Scientist: The target is a KTSC domain-containing protein from Sphingomonadaceae: MIDRIGYDDDTGILSISFRDSGKYLYHEVPAVIFEAFCQALSAGTFFNERIKDRFRCVRDPERRRFGPNA

The starting nanobody is: EVQLVESGGGLVQPGRSLTLSCAASGFTISNHIVGWYRQAPGKQRELVAAIRDSGIYYADSVKGRFTISRDNAKNSIYLQMNSLRPEDTALYYCAIRGYYRRSRSTYEWEIYWGQGTQVTVSS

Structure prediction before any mutation:
């Protein structure tokens, strides 16, 4: 289950924080994919269909799952 | 400050109905995706229903039994739960997806959660 998504349109890096699995960085993600992701009623379904296994991915150690600075 | 307060949970017999309510403050729910999630003991939190201006989503396990709605004037979200089953037993969370620009090139999306309201369906 996805808690947070971050996107940098200069680098094409999409950050996804999963509630139980930590944070992952997806590379070379077009902005149009991120925009569609934000509009999806089910973020989990969108991830499985459009993101998972379609972009280079690096796991980032989970640091702060919550806090005021998002 | 975003605050979400759920209410309407309780203990009911199978086949009965409950209405959950969520009052939002510090955030206007219009033009945003809002929804209900649930977490049963020992299970991951799962999306139950979500609503936005252009559509509604229901998990397969609740289609035809649950109805999500919202009242923008009251800044509130509702879940009508009919024909309740023991497997609907869970802590139910109201959720709002916030989306904002953090800098010139960076954007963020996150879920704001309520405290949850317990629904228990048992004979």
């Amino acid at each position: 289950m996805i808690d947070r998504i971050g996107y940098d349109d200069d680098t094409g890096i999409l950050s996804i924080s999963f509630r139980d699995s930590g944070k992952y960085l997806y590379h070379e993600v077009p902005a149009v994919i991120f925009e569609a992701f934000c509009q999806a009623l089910s973020a989990g379904t969108f991830f499985n269909e459009r993101i998972k296994d379609r972009f280079r991915c690096v796991r980032d150690p989970e640091r702060r799952r919550f806090g005021p600075n998002a | 400050e975003v605050q979400l307060v759920e209410s309407g949970g309780g203990l009911v017999q199978p086949g009965r109905s409950l209405t959950l309510s969520c009052a939002a403050s510090g955030f206007t729910i219009s033009n945003h995706i809002v929804g209900w999630y649930r977490q049963a003991p020992g299970k991951q939190r799962e999306l139950v229903a979500a609503i936005r201006d252009s559509g509604i989503y229901y998990a397969d396990s609740v289609k035809g039994r649950f109805t999500i709605s919202r009242d923008n004037a009251k800044n509130s979200i509702y879940l009508q739960m009919n024909s309740l089953r023991p497997e609907d037993t869970a802590l139910y969370y109201c959720a709002i997806r916030g989306y904002y620009r953090r800098s010139r090139s960076t954007y963020e999306w996150e879920i704001y959660w309520g405290q949850g309201t317990q629904v228990t369906v048992s004979s």

Colleague: Every structure and binding effect here is a computational prediction, not a measurement.

Scientist: Binder Ile111, in CDR3, pairs backbones with target Asp3. Is Ile111→Tyr a gain-of-affinity mutation?

Colleague: Yes, predicted affinity improves, making this mutant the incumbent. Tyrosine loses that hydrogen bond but lies against target Met1 and Asp3, probably covering more surface.

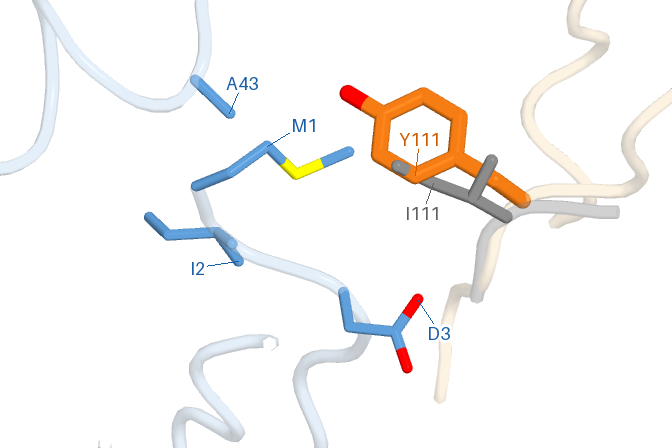
Ile111→Tyr, old side chain gray and new orange, with target Met1 and Asp3 in blue. Throughout, dashed lines are the polar contacts of just the one model drawn; the description keeps to bonds found in a majority of the models.

Scientist: Binder Ala50 touches target Leu41, Ser105 hydrogen-bonds to target Asp8 and Asp10, and Thr106 touches that Asp8. Do Ala50→Met, Ser105→Tyr and Thr106→His make a weaker or stronger partner?

Colleague: Much weaker, by prediction. No reliable pose emerges, so crowding by the larger side chains is only a guess.

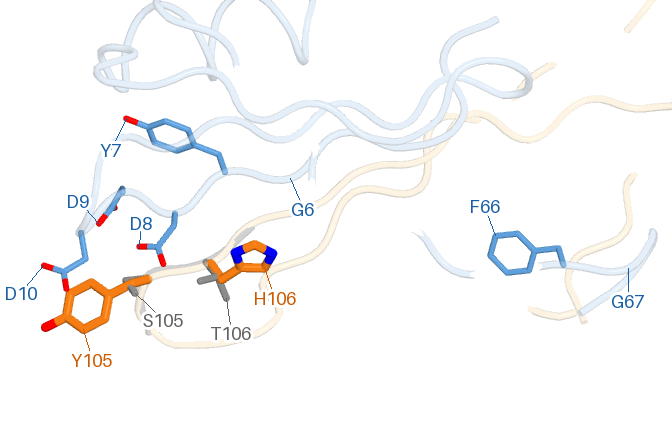
Ser105→Tyr and Thr106→His with target Asp8, Asp9 and Asp10.

Scientist: Binder Arg97, Tyr99 and Trp109 all contact target Cys38, among other residues. True or false: Arg97→Val, Tyr99→Ile, Ser105→His and Trp109→Asp loosen binding.

Colleague: True, predicted binding falls sharply, with no trustworthy pose. Putting aspartate against a hydrophobic patch may contribute.

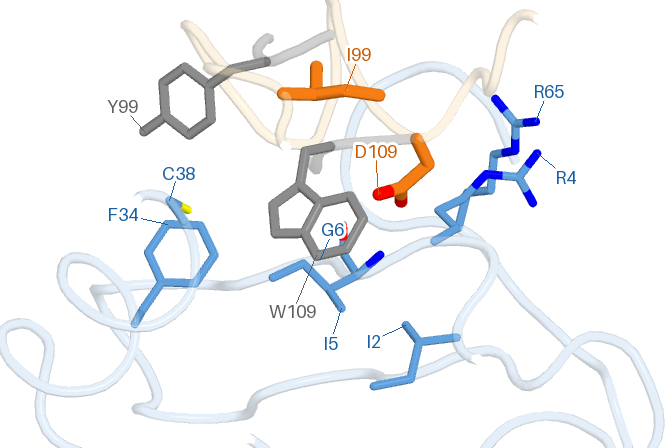
Trp109→Asp and Tyr99→Ile, overlaid on the earlier pose, with target Ile5, Phe34 and Cys38.

Scientist: Binder Thr106 touches target Asp8, Trp109 covers target Ile2, Ile5, Cys38 and Ala43, and Glu110 salt-bridges target Arg4. Would dropping the Thr106→Arg, Trp109→Ala, Glu110→Arg mutant mean missing a better binder?

Colleague: Yes, it is predicted to bind better and becomes the incumbent. Arg106 salt-bridges target Asp8, Ala109 keeps a backbone bond to target Ile5, and Tyr111 gains one to target Asp3. Removing bulk may let the strands pair better, although Arg110 now faces the like-charged target Arg4.

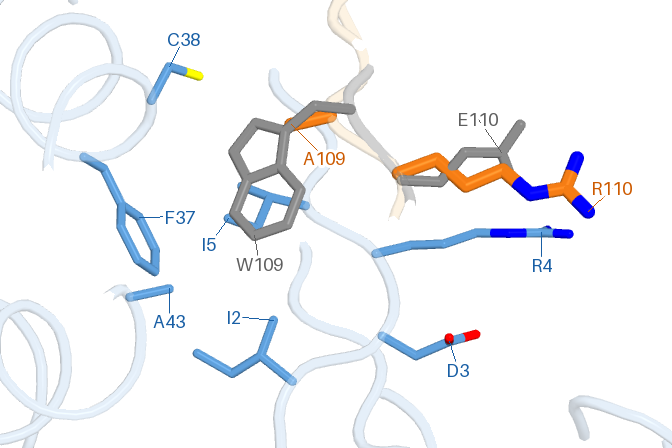
Trp109→Ala and Glu110→Arg with target Arg4, Ile5 and Cys38.

Scientist: Binder Arg106 and Glu108 salt-bridge target Asp8 and Arg4, while Tyr111 touches target Ile2 and Asp3. Do Arg106→Phe, Glu108→Pro and Tyr111→Phe raise affinity?

Colleague: No, predicted affinity drops steeply and the pose is uncertain. Both bridging charges disappear, and proline may distort the strand.

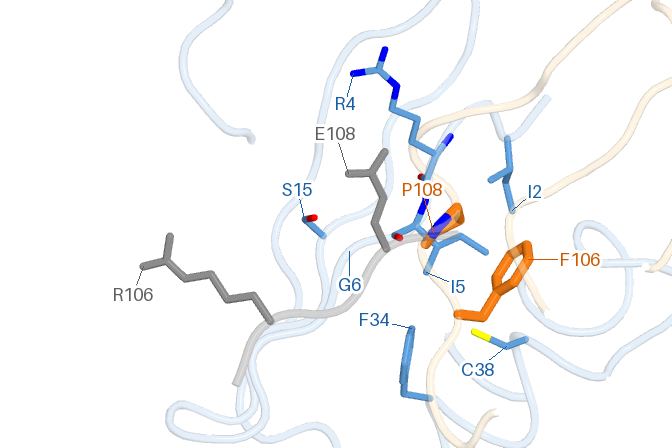
Arg106→Phe and Glu108→Pro, overlaid on the earlier pose, with target Arg4, Ile5 and Gly6.

Scientist: Binder Tyr57 touches target Leu41, Tyr99 meets target Phe34 and Cys38, and Ala109 pairs with target Ile5. Is the Tyr57→Asn, Tyr99→Arg, Ala109→Leu mutant weaker or stronger?

Colleague: Neither, as modelled, so the incumbent stays. Arg99 salt-bridges target Glu35, while Leu109 reaches target Phe34 and Cys38, perhaps replacing the lost ring's packing.

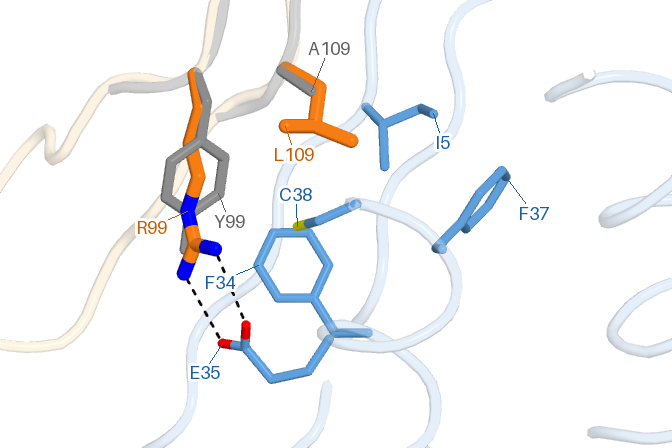
Ala109→Leu and Tyr99→Arg with target Phe34, Glu35 and Cys38.

Scientist: Binder Gly55 grazes target Leu41, Ser105 bonds to the target's aspartates, and Tyr107 contacts target Tyr7 and Phe34. True or false: Gly55→Met, Ser105→Glu and Tyr107→Lys weaken binding.

Colleague: True, predicted binding is far weaker. There is no dependable pose, but those aspartates could repel glutamate.

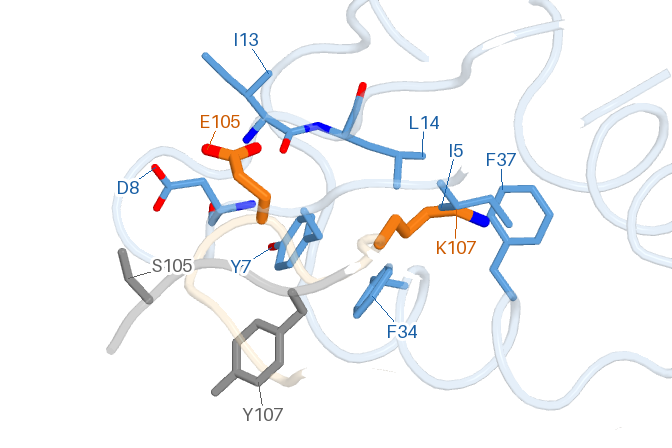
Ser105→Glu and Tyr107→Lys, overlaid on the earlier pose, with target Tyr7, Asp8 and Phe34.

Scientist: Binder Thr28 and Arg102 lack steady contacts, and Gly55 skims target Leu41. Would skipping Thr28→Ser, Gly55→Arg and Arg102→Leu cost me a better binder?

Colleague: Yes, computed binding improves, and all three carry forward. Arg55 rests on target Leu41 and bonds to target Gln39's backbone, where binder Arg52 previously did. It is the likeliest contributor, though not isolated.

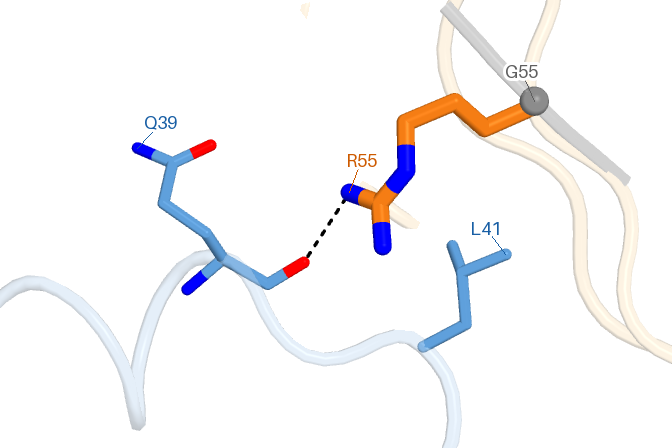
Gly55→Arg with target Gln39 and Leu41.

Scientist: Binder Arg52 hydrogen-bonds to target Gln39, Arg110 touches target Arg4, and Tyr111 covers target Ile2 and Asp3. Do Arg52→Asn, Arg110→Ser and Tyr111→Arg increase affinity?

Colleague: No, they greatly reduce predicted affinity. Asn52 touches target Leu41 instead, Ser110 hardly reaches the target, and Arg111 makes only hydrogen bonds to its backbone. Lost packing may be responsible.

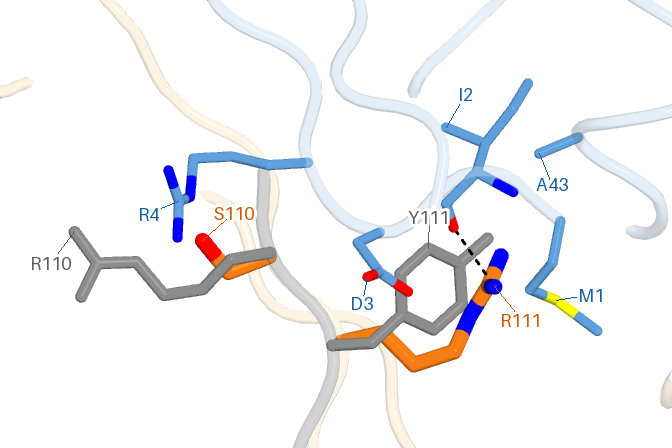
Tyr111→Arg and Arg110→Ser with target Ile2, Asp3 and Arg4.

Scientist: Binder Tyr57, in CDR2, leans on target Leu41. Does Tyr57→Lys make a weaker or stronger partner?

Colleague: Neither, by prediction, and the incumbent stays. Lysine touches target Leu41 and Ser42, suggesting the ring is dispensable. Binder Arg52 also loses its bond to target Gln39 without evident cost.

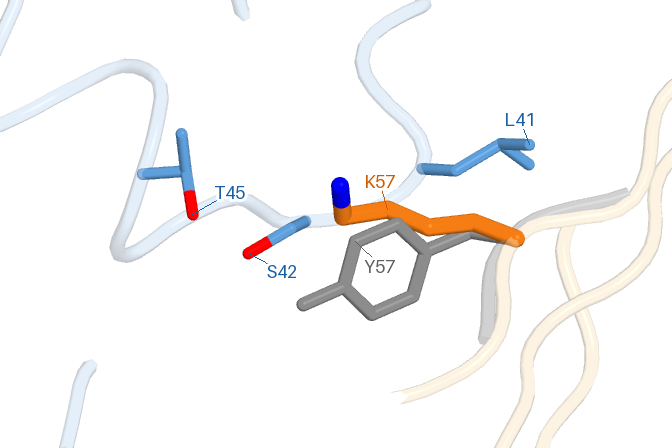
Tyr57→Lys with target Leu41, Ser42 and Thr45.

Scientist: Binder Ser28 has no steady contact, while Ala109, Arg110 and Tyr111 run along target Ile2 through Ile5. True or false: Ser28→Thr, Ala109→Trp, Arg110→Glu and Tyr111→Ile loosen binding.

Colleague: True, modelled binding is much weaker, even though Glu110 regains its salt bridge to target Arg4. Ile111 lacks tyrosine's packing, and Trp109 touches target Cys38 while binder Arg97 loses its bond there, possibly through crowding.

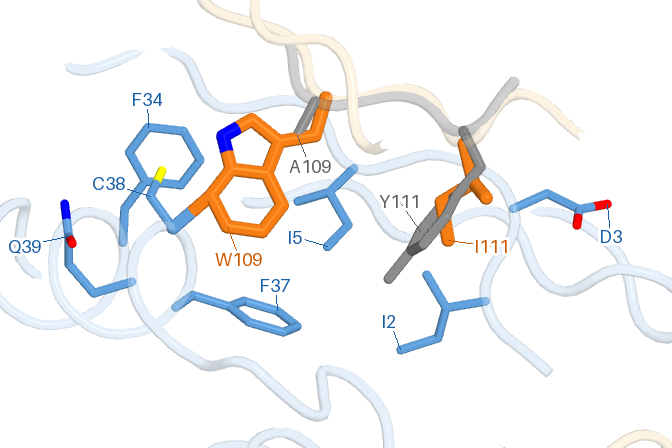
Ala109→Trp and Tyr111→Ile with target Asp3, Ile5 and Cys38.

Scientist: Binder Ile33 touches target Gln39 and Leu41, Tyr99 touches target Cys38, and binder Ser30 and Gly98 lack steady contacts. If I drop Ser30→Ile, Ile33→Val, Gly98→Ile and Tyr99→Leu, do I miss a better binder?

Colleague: Yes, expected binding improves, giving a new incumbent. Val33 retains target Leu41, Leu99 shifts to target Phe34, and neither new isoleucine makes steady contact. These contacts don't clearly explain the gain.

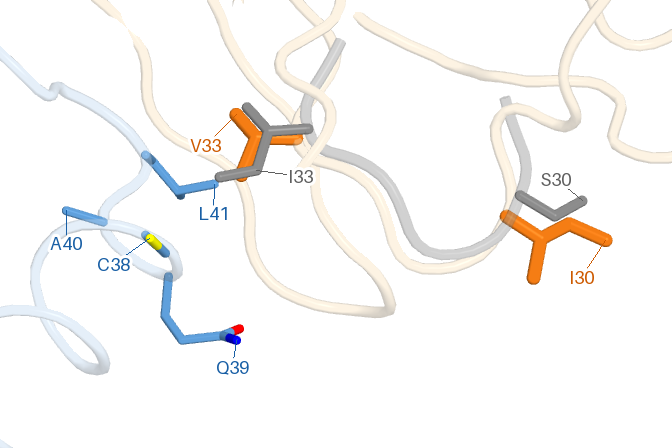
Ile33→Val and Ser30→Ile with target Gln39 and Leu41.

Scientist: Binder Arg55 holds target Gln39 and Leu41, Ile56 grazes that leucine, and Tyr107 meets target Tyr7 and Phe34. Do Arg55→Pro, Ile56→Pro and Tyr107→Arg improve affinity?

Colleague: No, predicted affinity is about unchanged. Both prolines merely brush target Leu41, but Arg107 adds salt bridges to target Asp9 and Glu35, perhaps compensating.

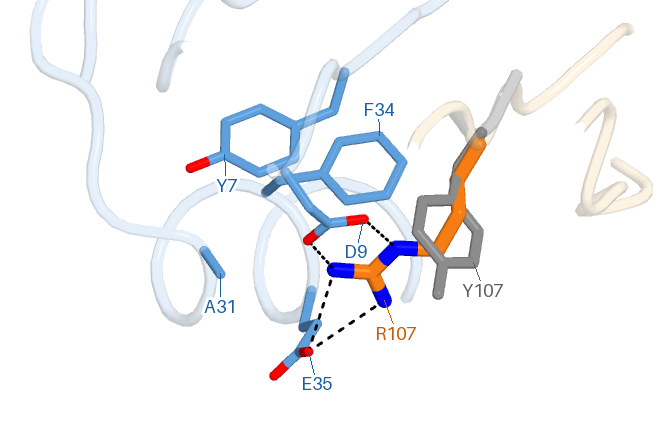
Tyr107→Arg with target Asp9, Phe34 and Glu35.

Scientist: Binder Arg55 and Tyr107 have those same contacts, and Arg97 bonds to the backbone of target Cys38 and Ala40. Is the Arg55→Ser, Arg97→Leu, Tyr107→Ile mutant weaker or stronger?

Colleague: Apparently neither in the prediction, so the incumbent stays. Ser55 barely reaches the target, but Leu97 rests against target Cys38 and Ile107 keeps tyrosine's contacts. Packing may offset the lost hydrogen bonds.

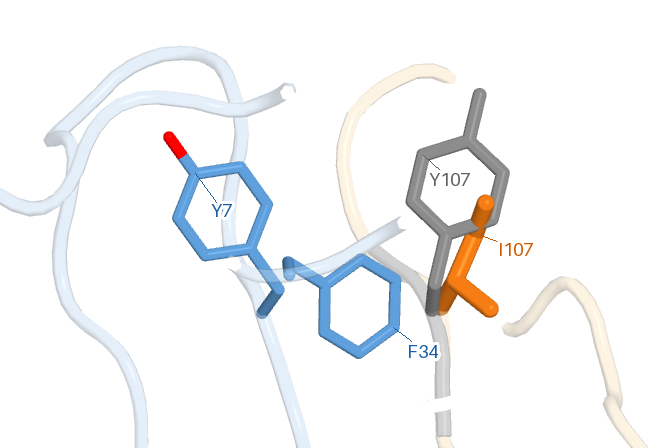
Tyr107→Ile with target Tyr7 and Phe34.

Scientist: Binder Val33 touches target Leu41, Arg52 bonds to target Gln39, and Tyr111 covers target Ile2 and Asp3. True or false: Val33→Thr, Arg52→Ser and Tyr111→Arg weaken binding.

Colleague: True, and the predicted loss is large. Ser52 loses the bond, and Arg111 hydrogen-bonds to target Ile2 without packing against it. Positions 52 and 111 again change together, so either could be responsible.

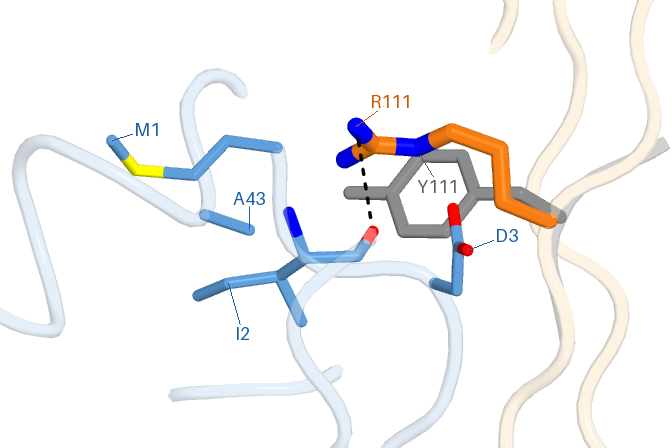
Tyr111→Arg with target Ile2 and Asp3.

Scientist: Binder Leu99 touches target Phe34, Ser105 bonds to target Asp8 and Asp10, and Arg110 meets target Arg4. Would omitting Leu99→Glu, Ser105→Lys and Arg110→Lys sacrifice a better binder?

Colleague: No, predicted binding declines. Glu99 leaves target Phe34, Lys105 lacks serine's side-chain bonds, and binder Arg104 loses its bridge to target Asp10. Positive charge seems a poor substitute for serine's fit.

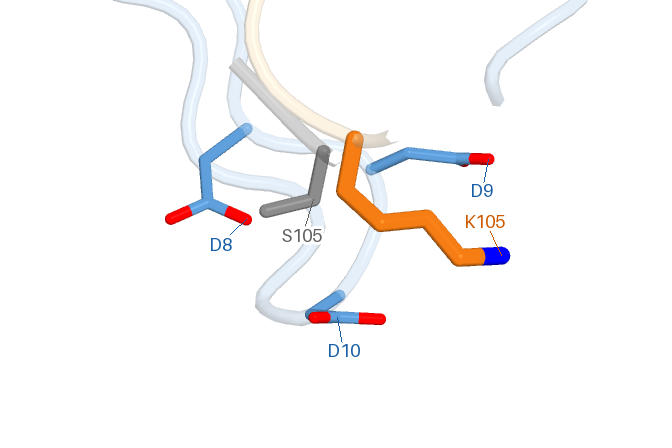
Ser105→Lys with target Asp8, Asp9 and Asp10.

Scientist: Binder Arg52, Tyr107 and Arg110 contact target Gln39, Phe34 and Arg4, respectively. Are Arg52→Thr, Tyr107→Gly and Arg110→Tyr a gain-of-affinity combination?

Colleague: No, computed affinity falls greatly. Gly107 still pairs with target Tyr7, but both it and Leu99 lose target Phe34, and binder Arg104 and Ser105 each lose an aspartate interaction. Uncovering that phenylalanine may contribute.

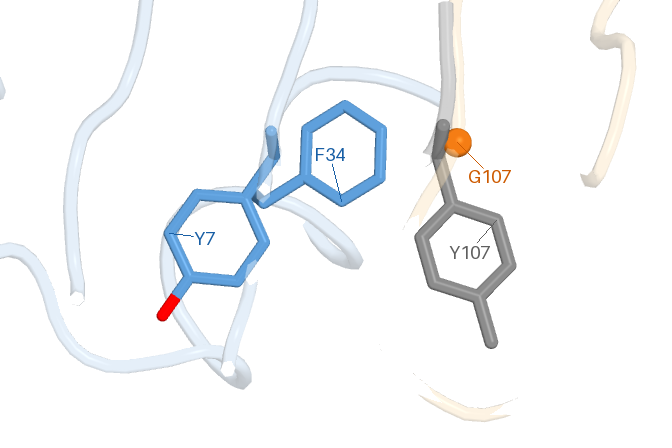
Tyr107→Gly with target Tyr7 and Phe34.

Scientist: Which design comes out best?

Colleague: The incumbent carrying Thr28→Ser, Ser30→Ile, Ile33→Val, Gly55→Arg, Gly98→Ile, Tyr99→Leu, Arg102→Leu, Thr106→Arg, Trp109→Ala, Glu110→Arg and Ile111→Tyr. It is predicted to bind far better than the start: EVQLVESGGGLVQPGRSLTLSCAASGFSIINHVVGWYRQAPGKQRELVAAIRDSRIYYADSVKGRFTISRDNAKNSIYLQMNSLRPEDTALYYCAIRILYRLSRSRYEARYYWGQGTQVTVSS

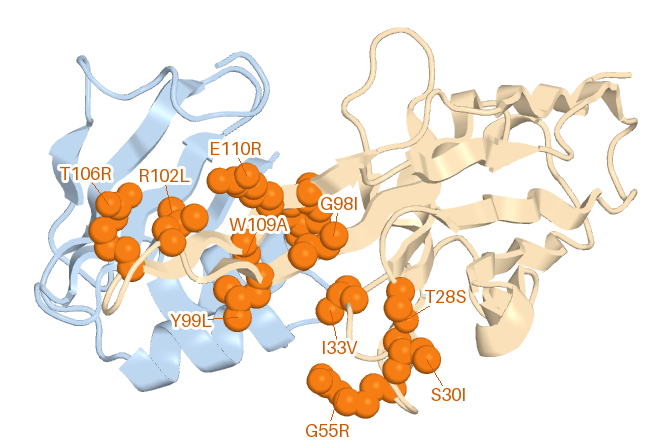
The final complex, target pale blue and binder pale orange, with mutated side chains as orange spheres.

Scientist: What does this target want from a binder?

Colleague: The predictions favor a CDR3 whose positions 105, 107, 109 and 111 pair backbones with target Asp9, Tyr7, Ile5 and Asp3. They prefer serine at 105 between two arginines, a side chain at 107 that reaches target Phe34, something smaller than tryptophan at 109, and tyrosine at 111. Alongside, they favor CDR1 and CDR2 covering target Leu41, with arginines near target Gln39.

They disfavor combinations that replace binder Ser105 or Arg52, or put glycine at 107, proline at 108, arginine at 111, or acids at 99 or 109. Only the gain from Tyr111 is isolated; the other preferences are inferred from grouped mutations.